Designing a nanobody against POP5 from Caerostris

The target was POP5, a protein subunit of ribonucleases P and MRP, from the spider genus Caerostris.

Target sequence: MSIHDRKSVLPIRENELRRTIIENVLELHGEFGMGCILASFAIKMFNPHTRTFIARVHRRACNILSTTLAMITKMGNMRVAIINLHLSGTISSASKYLNEYNRQKLNELIKRHDISADTAKEISDEMEKSYERLNKRLKK

The binder was a nanobody, numbered here sequentially along its chain.

Starting sequence: QVQLQESGGGLVQAGGSLRLSCAASGNISSLDPSGWYRQAPGKEREFVAGIYGDRTFYADSVKGRFTISRDNAKNTVYLQMNSLKPEDTAVYYCAARLAGGNDHYWGQGTQVTVSS

Here is the predicted structure of the unmutated complex.
């Protein structure tokens, strides 16, 4: 999942993301939708710097979540669009996909903006640390 | 370890009332969101009521008769069931997010039987 806005760091906390999603499930799908997601929906990873997150739901609720995310246009006072990058059956597979996605975006940024080798290495090292922290947390 | 334990079920005559409790034990941070589901014999488990923050949600079949509430100091979620009908007969389960994480837990269930 990817969140697009105009700021370099998303000023949204995980709880606000969770609240926005749950409230929009209720608005779009009513109490039926709430019953479908309440027991299974969780945000497993949220990174405001890369503007990405991983969410889990029961397979039966995937369509409810995906349609809800497509209809979200605001988080708090900020206009947003949420783009579904990947659907996978495991959190590990989603994490691997997200790491490759972020590496591709870094390479595009380096290429487009003539970023120094020292700066590119610094960014790449920080991304690897974030990926390792995520994998350690998910395995726990 | 975190556990949810339902209580307050039993046999009641139609039109009567019961109050279900779902108490959380272990390393507890919050019961938000949480809710109640029920399963009658031969039927699928269905949503009854939920609570998230200050907002409450109800299935149409129980709206106006059942009230969900939460006491964070006691780590307990309640379901007040009034004007009970034989159709409300089921095993009632609570579900909640616990310990500040994103894991969800279920209780073992408590039987509610409404006689006519």
């Amino acid at each position: 999942m990817s969140i697009h806005d105009r700021k370099s760091v998303l000023p949204i906390r995980e709880n606000e993301l969770r609240r926005t999603i749950i409230e929009n499930v209720l608005e779009l799908h009513g109490e039926f939708g709430m019953g479908c997601i309440l027991a299974s929906f969780a945000i497993k990873m949220f990174n405001p710097h890369t503007r990405t997150f991983i969410a889990r739901v029961h397979r039966r609720a995937c369509n409810i979540l995906s349609t809800t995310l497509a209809m979200i246009t605001k988080m708090g006072n900020m206009r947003v669009a949420i783009i579904n990058l990947h659907l996978s059956g495991t959190i590990s597979s989603a994490s691997k996909y997200l790491n490759e996605y972020n590496r591709q975006k870094l390479n595009e940024l380096i290429k487009r903006h003539d970023i120094s080798a020292d700066t590119a290495k610094e960014i790449s090292d920080e991304m690897e640390k974030s990926y390792e922290r995520l994998n350690k947390r998910l395995k726990k | 370890q975190v556990q949810l334990q339902e209580s307050g079920g039993g046999l009641v005559q139609a039109g009567g009332s019961l109050r279900l409790s779902c108490a959380a034990s272990g390393n507890i941070s919050s019961l938000d969101p949480s809710g109640w589901y029920r399963q009658a014999p031969g039927k699928e488990r269905e949503f009854v009521a939920g609570i998230y923050g200050d907002r409450t949600f109800y299935a149409d079949s129980v709206k106006g008769r059942f009230t969900i509430s939460r006491d964070n100091a006691k780590n307990t979620v309640y379901l007040q069931m009034n004007s009970l009908k034989p159709e409300d007969t089921a095993v009632y389960y609570c579900a909640a997010r616990l310990a500040g994480g994103n894991d969800h837990y279920w209780g073992q269930g408590t039987q509610v039987t409404v006689s006519s």

The site ran along a helical stretch of the target from Arg18 to Leu38, through a loop at Ala39, and onto strands carrying Lys44 and Arg56. Every structure and binding effect here was computed, not measured, and could be mistaken. Each variant was built on the best design so far, the working design, and compared with it.

We begin with p.Arg97Tyr, in the binder's CDR3. The starting design had no reliable pose, so Arg97 had no contacts to describe. In this variant, the predicted interaction with the target was greatly strengthened, and it became the working design. Tyr97 lay against the target's Arg18. An aromatic ring can rest on an arginine side chain, whereas a second arginine would probably have been repelled.

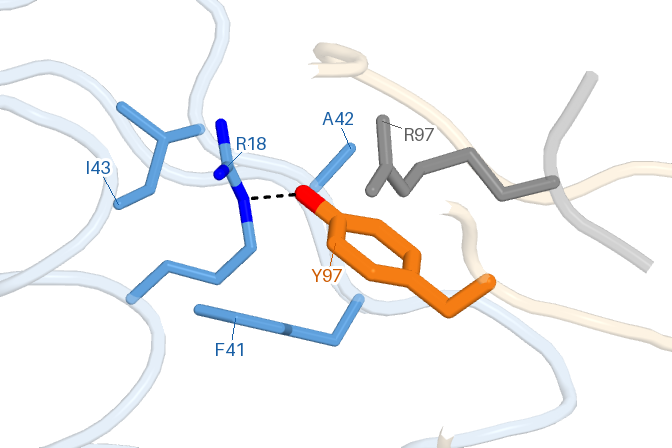
The p.Arg97Tyr substitution near target Arg18 and Phe41, with the old side chain gray, the new one orange and target residues blue. Here and below, any dashes link polar atoms that lie close in one sampled model; only those that persist from model to model count as bonds in the text.

Next came p.Arg55Ser, p.Tyr97His and p.His104Tyr together. In CDR2, Arg55 had grazed target Leu26 and Glu27. In CDR3, Tyr97 had rested on Arg18, while His104 had lain against Ala39 and Ser40, hydrogen bonding to the Ala39 backbone and Arg56. Against the working design, the trio sharply lowered predicted affinity. The binder sat differently, with Ser55 on target Arg19, His97 just reaching Arg56, and Tyr104 on Leu38 and Ala39. Losing the earlier CDR3 contacts may have mattered, but no single substitution could be blamed.

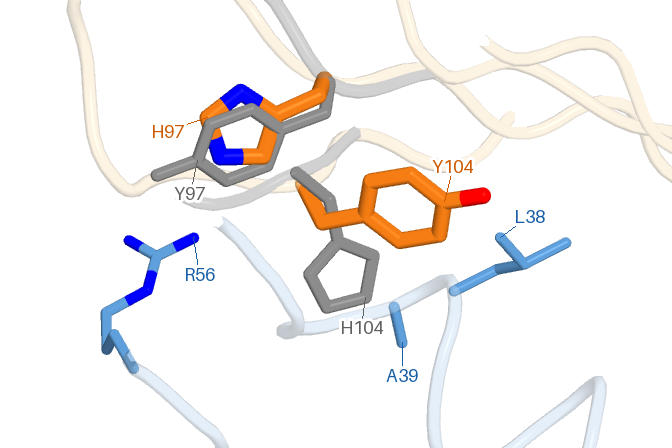
The p.Tyr97His and p.His104Tyr substitutions with target Leu38, Ala39 and Arg56, the old binder laid onto the new pose.

Another variant combined p.Gly50Val, p.Phe57Trp and p.Gly100Leu. In CDR2, Gly50 had skimmed target Met34, and Phe57 had covered Leu26, Gly30, Glu31 and Met34. Gly100, in CDR3, had no consistent contact. With these in place, the binder was expected to bind far worse, and no dependable pose emerged. All three added bulk, so crowding or lost glycine flexibility were possible causes.

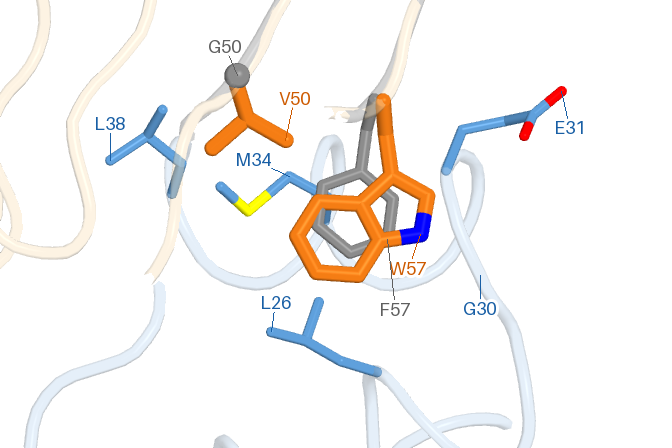
The p.Phe57Trp and p.Gly50Val substitutions, laid onto the earlier pose, near target Leu26, Glu31, Met34 and Leu38.

Then came p.Tyr58Asn, p.Ala95Gly and p.Asp103Glu. Tyr58, in CDR2, had brushed target Glu31. In CDR3, Ala95 had leaned on Leu38, and Asp103 had formed salt bridges with Lys44 and Arg56. The modelled variant looked neither better nor worse, and was set aside. Asn58 and Gly95 made only glancing contacts, and Glu103 made no lasting one despite keeping the charge. Gains elsewhere, including a salt bridge from binder Arg55 to target Glu27, may have compensated.

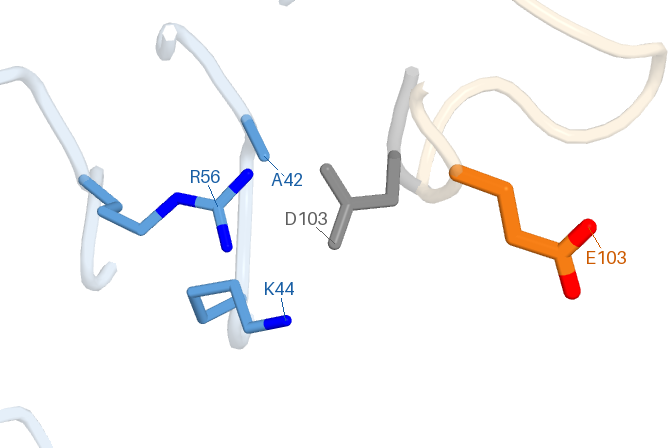
The p.Asp103Glu substitution with target Ala42, Lys44 and Arg56.

In CDR1, p.Pro33Leu replaced a proline nestled against target Ile22, Met34 and Leu38. Following this substitution, the target was predicted to be bound less well. Leu33 reached the same residues, but binder Phe47 came away from Met34, and Phe57 from Leu26. Proline's compact, rigid ring probably helped the surrounding side chains settle on this hydrophobic patch.

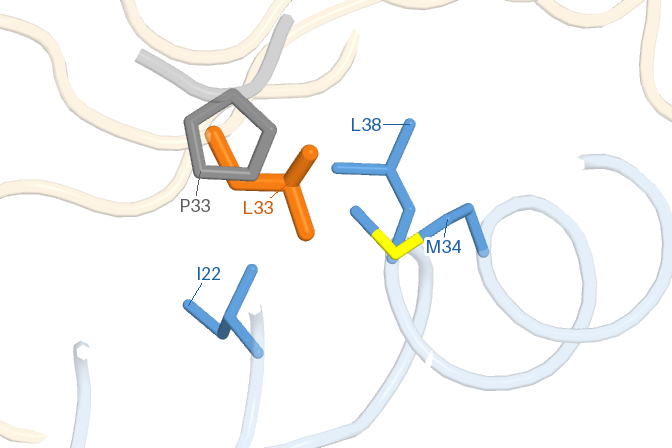
The p.Pro33Leu substitution with target Ile22, Met34 and Leu38.

Nearby, p.Gly35Ser added a side chain where the binder's glycine had just met target Leu38. The computed effect on binding was negative. Ser35 brushed Leu38 and Ala39, while the binder's framework Tyr37 lost its packing against Leu38 and the target's own Gly35. Even a small polar group seemed hard to accommodate here.

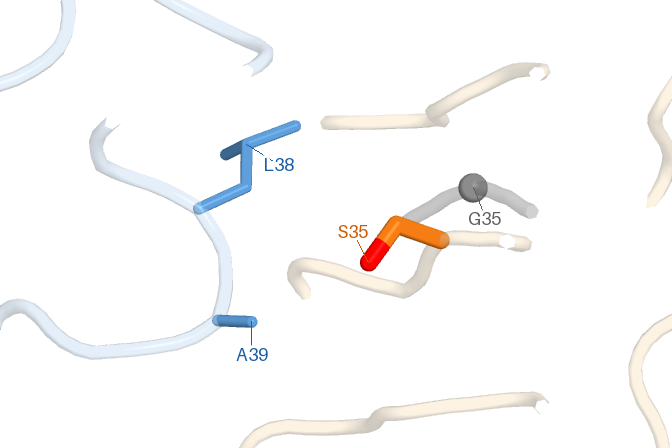
The p.Gly35Ser substitution with target Leu38 and Ala39.

In CDR2, p.Tyr52Pro removed a ring that had spanned target Ile22, Glu23 and Leu26 and hydrogen bonded to Glu23. The modelled interaction was weakened. Pro52 lay against Leu26 and Met34, leaving Ile22 and Glu23 behind. Proline probably covered too little of the helix, and may also have altered the loop.

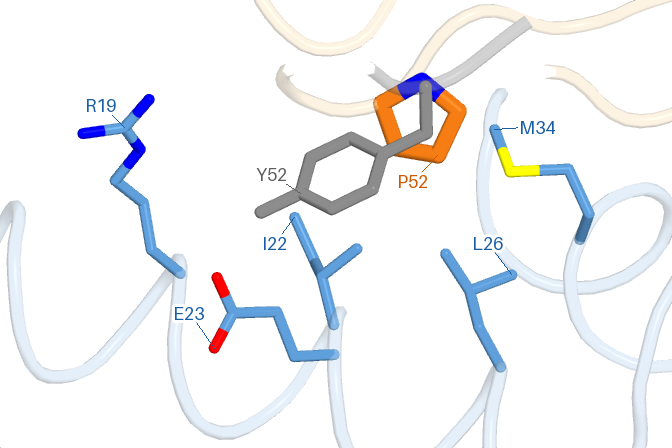
The p.Tyr52Pro substitution with target Ile22, Glu23, Leu26 and Met34.

The same tyrosine changed in a variant carrying p.Tyr52Trp, p.Ala95Ile and p.Ala96Val. Both CDR3 alanines had touched target Leu38, Ala96 only faintly. The combination kept predicted affinity near baseline and was not adopted. Trp52 covered Arg19, Ile22, Glu23 and Leu26 without the hydrogen bond, Ile95 met Leu38 and Ala39, and Val96 had no regular partner. This suggested that a broad ring at 52 mattered more than the hydroxyl, although the other substitutions could have masked a cost.

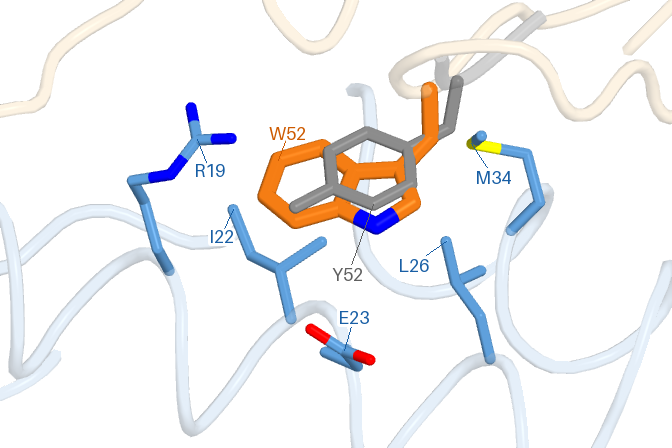
The p.Tyr52Trp substitution with target Arg19, Ile22, Glu23 and Leu26.

The next variant joined p.Ser34Gly, p.Arg55Gly and p.Tyr97Arg. Ser34, in CDR1, had grazed target Met34 and Leu38, Arg55 had grazed Leu26 and Glu27, and Tyr97 had rested on Arg18. According to the prediction, this binder plausibly bound far worse. It had no trustworthy pose. Restoring the starting arginine could have been enough, given the first variant, though the new glycines might also have loosened their loops.

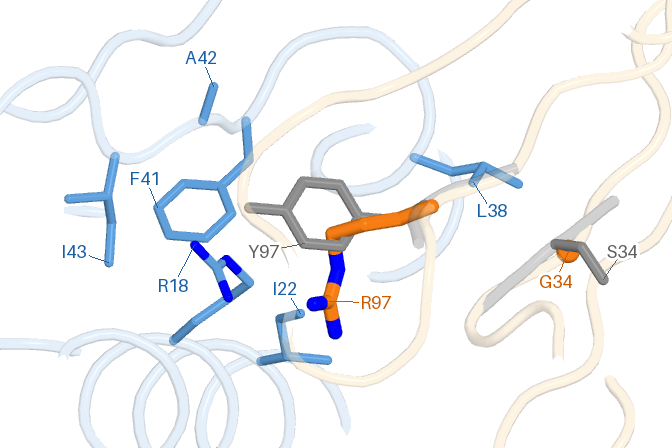
The p.Tyr97Arg and p.Ser34Gly substitutions, laid onto the earlier pose, near target Arg18, Ile22, Leu38 and Phe41.

With p.Tyr97Leu, the ring on target Arg18 gave way to an aliphatic side chain. In the model, this looked about as good a binder as the working design, which kept its tyrosine. Leu97 sat against both Arg18 and Phe41. Aromaticity therefore appeared optional, and an uncharged, hydrophobic side chain seemed sufficient.

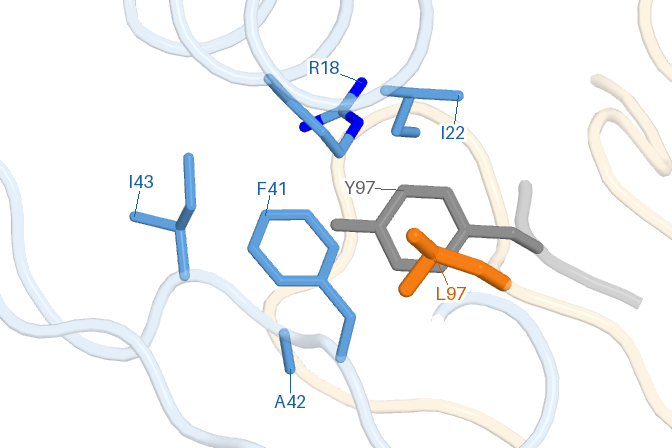
The p.Tyr97Leu substitution with target Arg18, Ile22 and Phe41.

The p.Tyr58Arg substitution put a positive charge where tyrosine had brushed target Glu31. Afterwards, the target was expected to be bound about as well as before, and the working design stood. Arg58 also only skimmed Glu31, forming no salt bridge. The position was probably too peripheral to exploit the opposite charge.

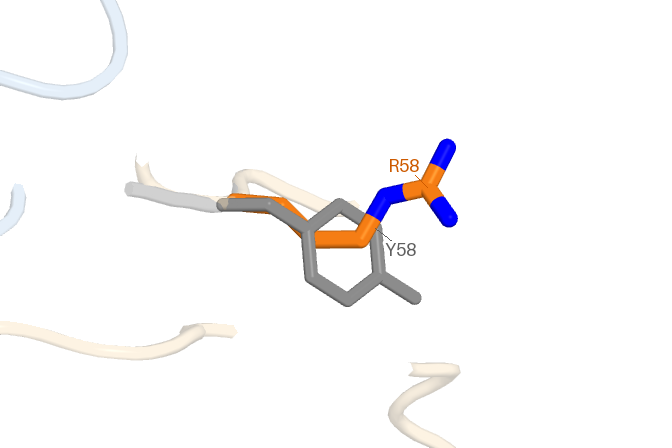
The p.Tyr58Arg substitution, with no target residue close enough to be drawn.

In CDR2, p.Ile51Gly removed a side chain from a position only lightly in contact with target Met34. Its predicted effect on binding was negative. Gly51 just reached Leu38, while binder Tyr37 lost its packing on Leu38, and Phe47 on Met34. Isoleucine had probably supported the nanobody's own structure, holding other residues in place.

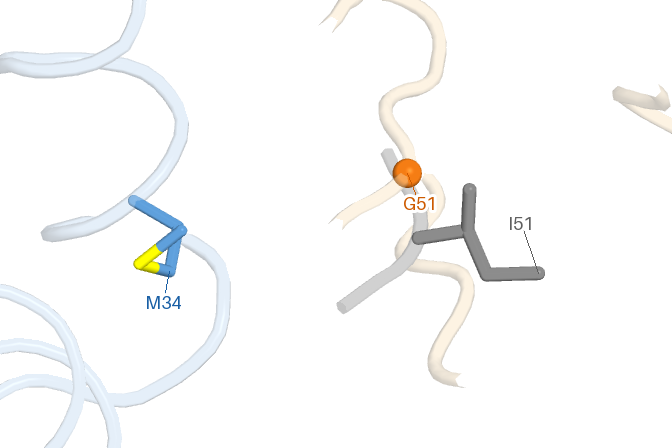
The p.Ile51Gly substitution with target Met34.

Then p.Asp32Glu, p.Ile51Met and p.His104Asn were made together. Asp32, in CDR1, had no stable contact, and Ile51 had grazed target Met34. His104 had lain on Ala39 and Ser40, bonding to the Ala39 backbone and Arg56. The predicted interaction was strengthened, and this became the working design. The Glu32 backbone hydrogen bonded to Arg18, Met51 still grazed Met34, and Asn104 rested on Ala39 while bonding to the Phe41 backbone. Binder Phe47 also gained contact with Leu38. A small amide may have suited the target loop's exposed backbone, but the credit belonged to the set.

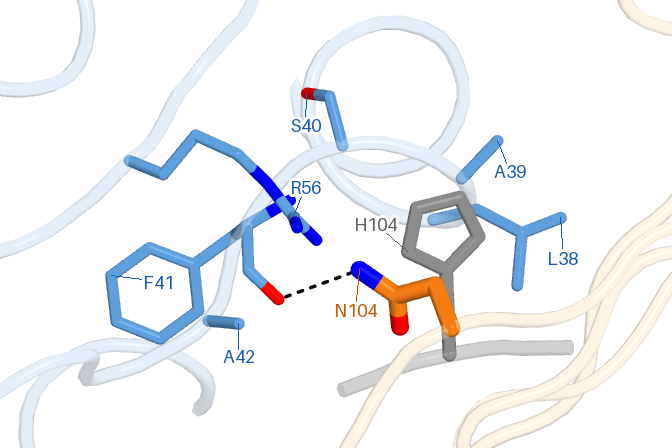
The p.His104Asn substitution with target Ala39, Ser40, Phe41 and Arg56.

On this background, p.Pro33Leu was tried again, with the proline now resting on target Met34 and Leu38. Relative to the new baseline, it greatly lowered predicted affinity. Leu33 kept only Leu38, binder Phe47 again left Met34, and Tyr52 left Leu26. As before, proline seemed to organize the packing around it.

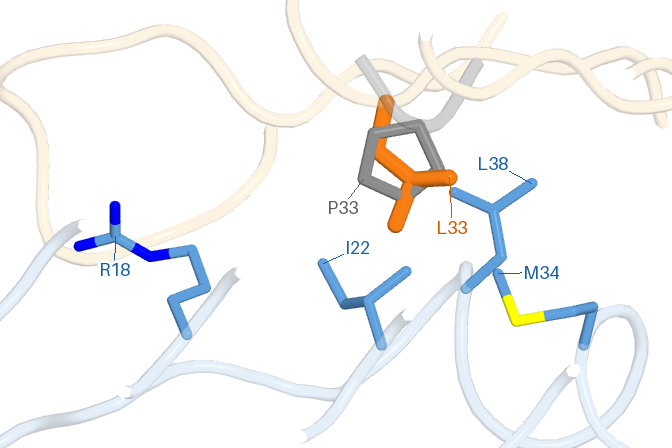
The p.Pro33Leu substitution with target Arg18, Ile22, Met34 and Leu38.

The p.Gly35Ser substitution also returned, at a binder glycine still just touching target Leu38. With serine in place, the binder was predicted to bind far worse. Ser35 again brushed Leu38 and Ala39, while binder Tyr37 lost Leu38, and both Pro33 and Phe47 lost Met34. On either background, the added side chain appeared to disturb its neighbours' fit.

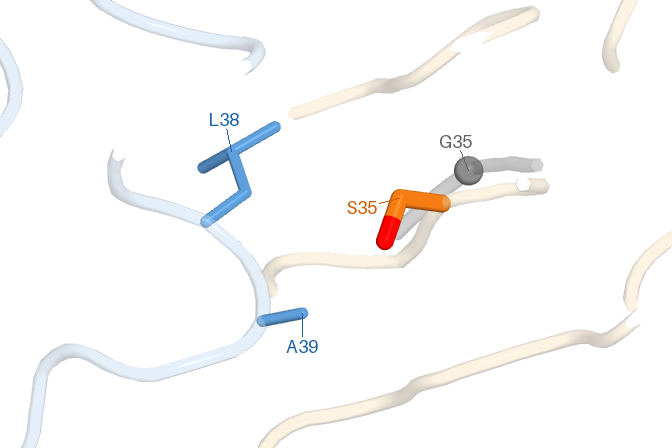
The p.Gly35Ser substitution beside target Leu38 and Ala39.

Another variant carried p.Tyr52Lys, p.Tyr97Asp and p.Asn104Gln. Tyr52 had covered target Ile22, Glu23 and Leu26, Tyr97 had lain on Arg18, and Asn104 had met Ala39 and the Phe41 backbone. Computationally, it looked like a far worse binder, with no credible pose. Lysine near Glu23 and aspartate near Arg18 might seem complementary, but both replaced rings that provided packing. The longer amide at 104 could also have contributed.

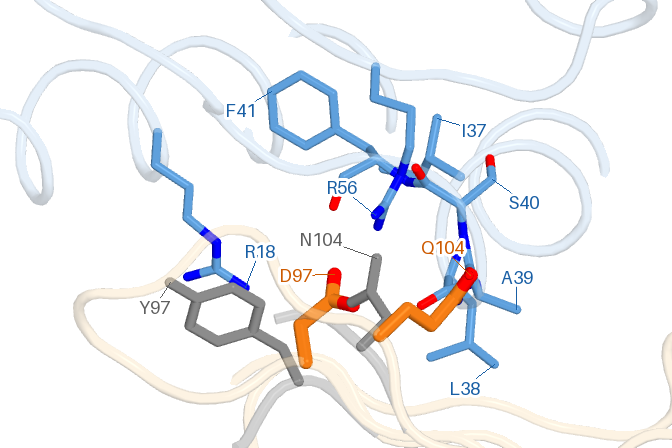
The p.Asn104Gln and p.Tyr97Asp substitutions, laid onto the earlier pose, near target Arg18, Ala39, Phe41 and Arg56.

The p.Phe57Tyr substitution added a hydroxyl to the ring covering target Leu26, Gly30, Glu31 and Met34. Following it, the target was predicted to be bound equally well, and phenylalanine was retained. Tyr57 touched the same residues, suggesting that the ring did the work and the hydroxyl was simply tolerated.

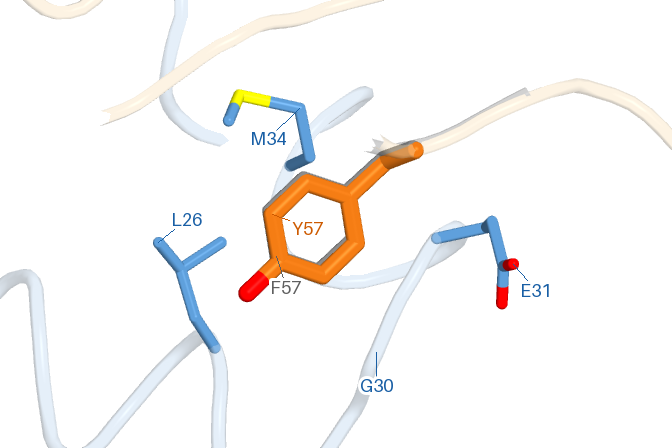
The p.Phe57Tyr substitution with target Leu26, Gly30, Glu31 and Met34.

A further variant combined p.Glu32Tyr, p.Tyr52Arg and p.Asn104Phe. The Glu32 backbone had bonded to target Arg18, Tyr52 had spanned Ile22, Glu23 and Leu26, and Asn104 had engaged Ala39 and Phe41. The computed effect on binding was strongly negative, and the pose could not be placed reliably. Arginine may have suited the hydrophobic part of the helix poorly, and phenylalanine could not supply an amide's hydrogen bond, but the causes were not separable.

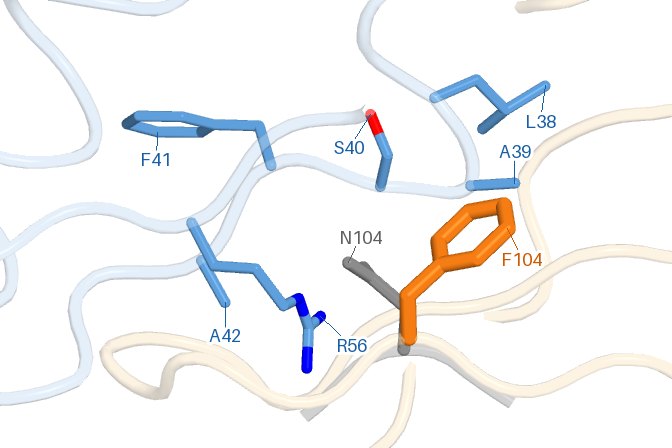
The p.Asn104Phe substitution, laid onto the earlier pose, near target Leu38, Ala39, Phe41 and Arg56.

The best design overall carried p.Asp32Glu, p.Ile51Met, p.Arg97Tyr and p.His104Asn. It was predicted to bind far better than the start, with moderate confidence in its interface.

Final sequence: QVQLQESGGGLVQAGGSLRLSCAASGNISSLEPSGWYRQAPGKEREFVAGMYGDRTFYADSVKGRFTISRDNAKNTVYLQMNSLKPEDTAVYYCAAYLAGGNDNYWGQGTQVTVSS

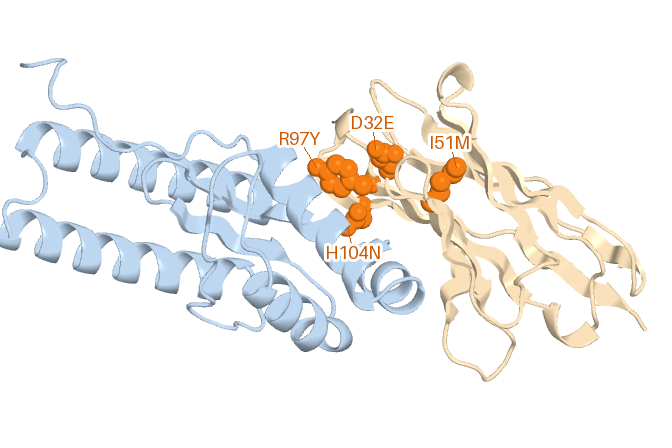
The whole final complex, with the target pale blue, the binder pale orange and side chains differing from the start as orange spheres.

So what did this target want? The predictions favored close hydrophobic packing along its helical face. Binder Pro33 and framework Phe47 lay on target Met34 and Leu38, while framework Tyr37 met Leu38 and Ala39, and Trp106 met Ala39. The models preferred proline at binder position 33, glycine at 35, and a substantial hydrophobic side chain at 51. They favored broad rings at 52, tyrosine or possibly tryptophan, and at 57, phenylalanine or tyrosine. Position 97 did best with tyrosine or leucine against target Arg18.

Polar contacts completed the modelled interface. Binder Asn104 bonded to the target's Phe41 backbone and the Glu32 backbone to Arg18, though those substitutions were favored only as a set with Met51. Binder Lys63 paired with target Glu31, and Asp103 with Lys44 and Arg56, although one variant lost the Asp103 bridges without a net predicted cost. Position 58 appeared tolerant.

The predictions argued against arginine at binder position 97, leucine at 33, serine at 35, glycine at 51 and proline at 52. More tentatively, since the evidence came from combined substitutions, they disfavored large rings at 104 and trading the rings at 52 or 97 for charges, however complementary those charges looked.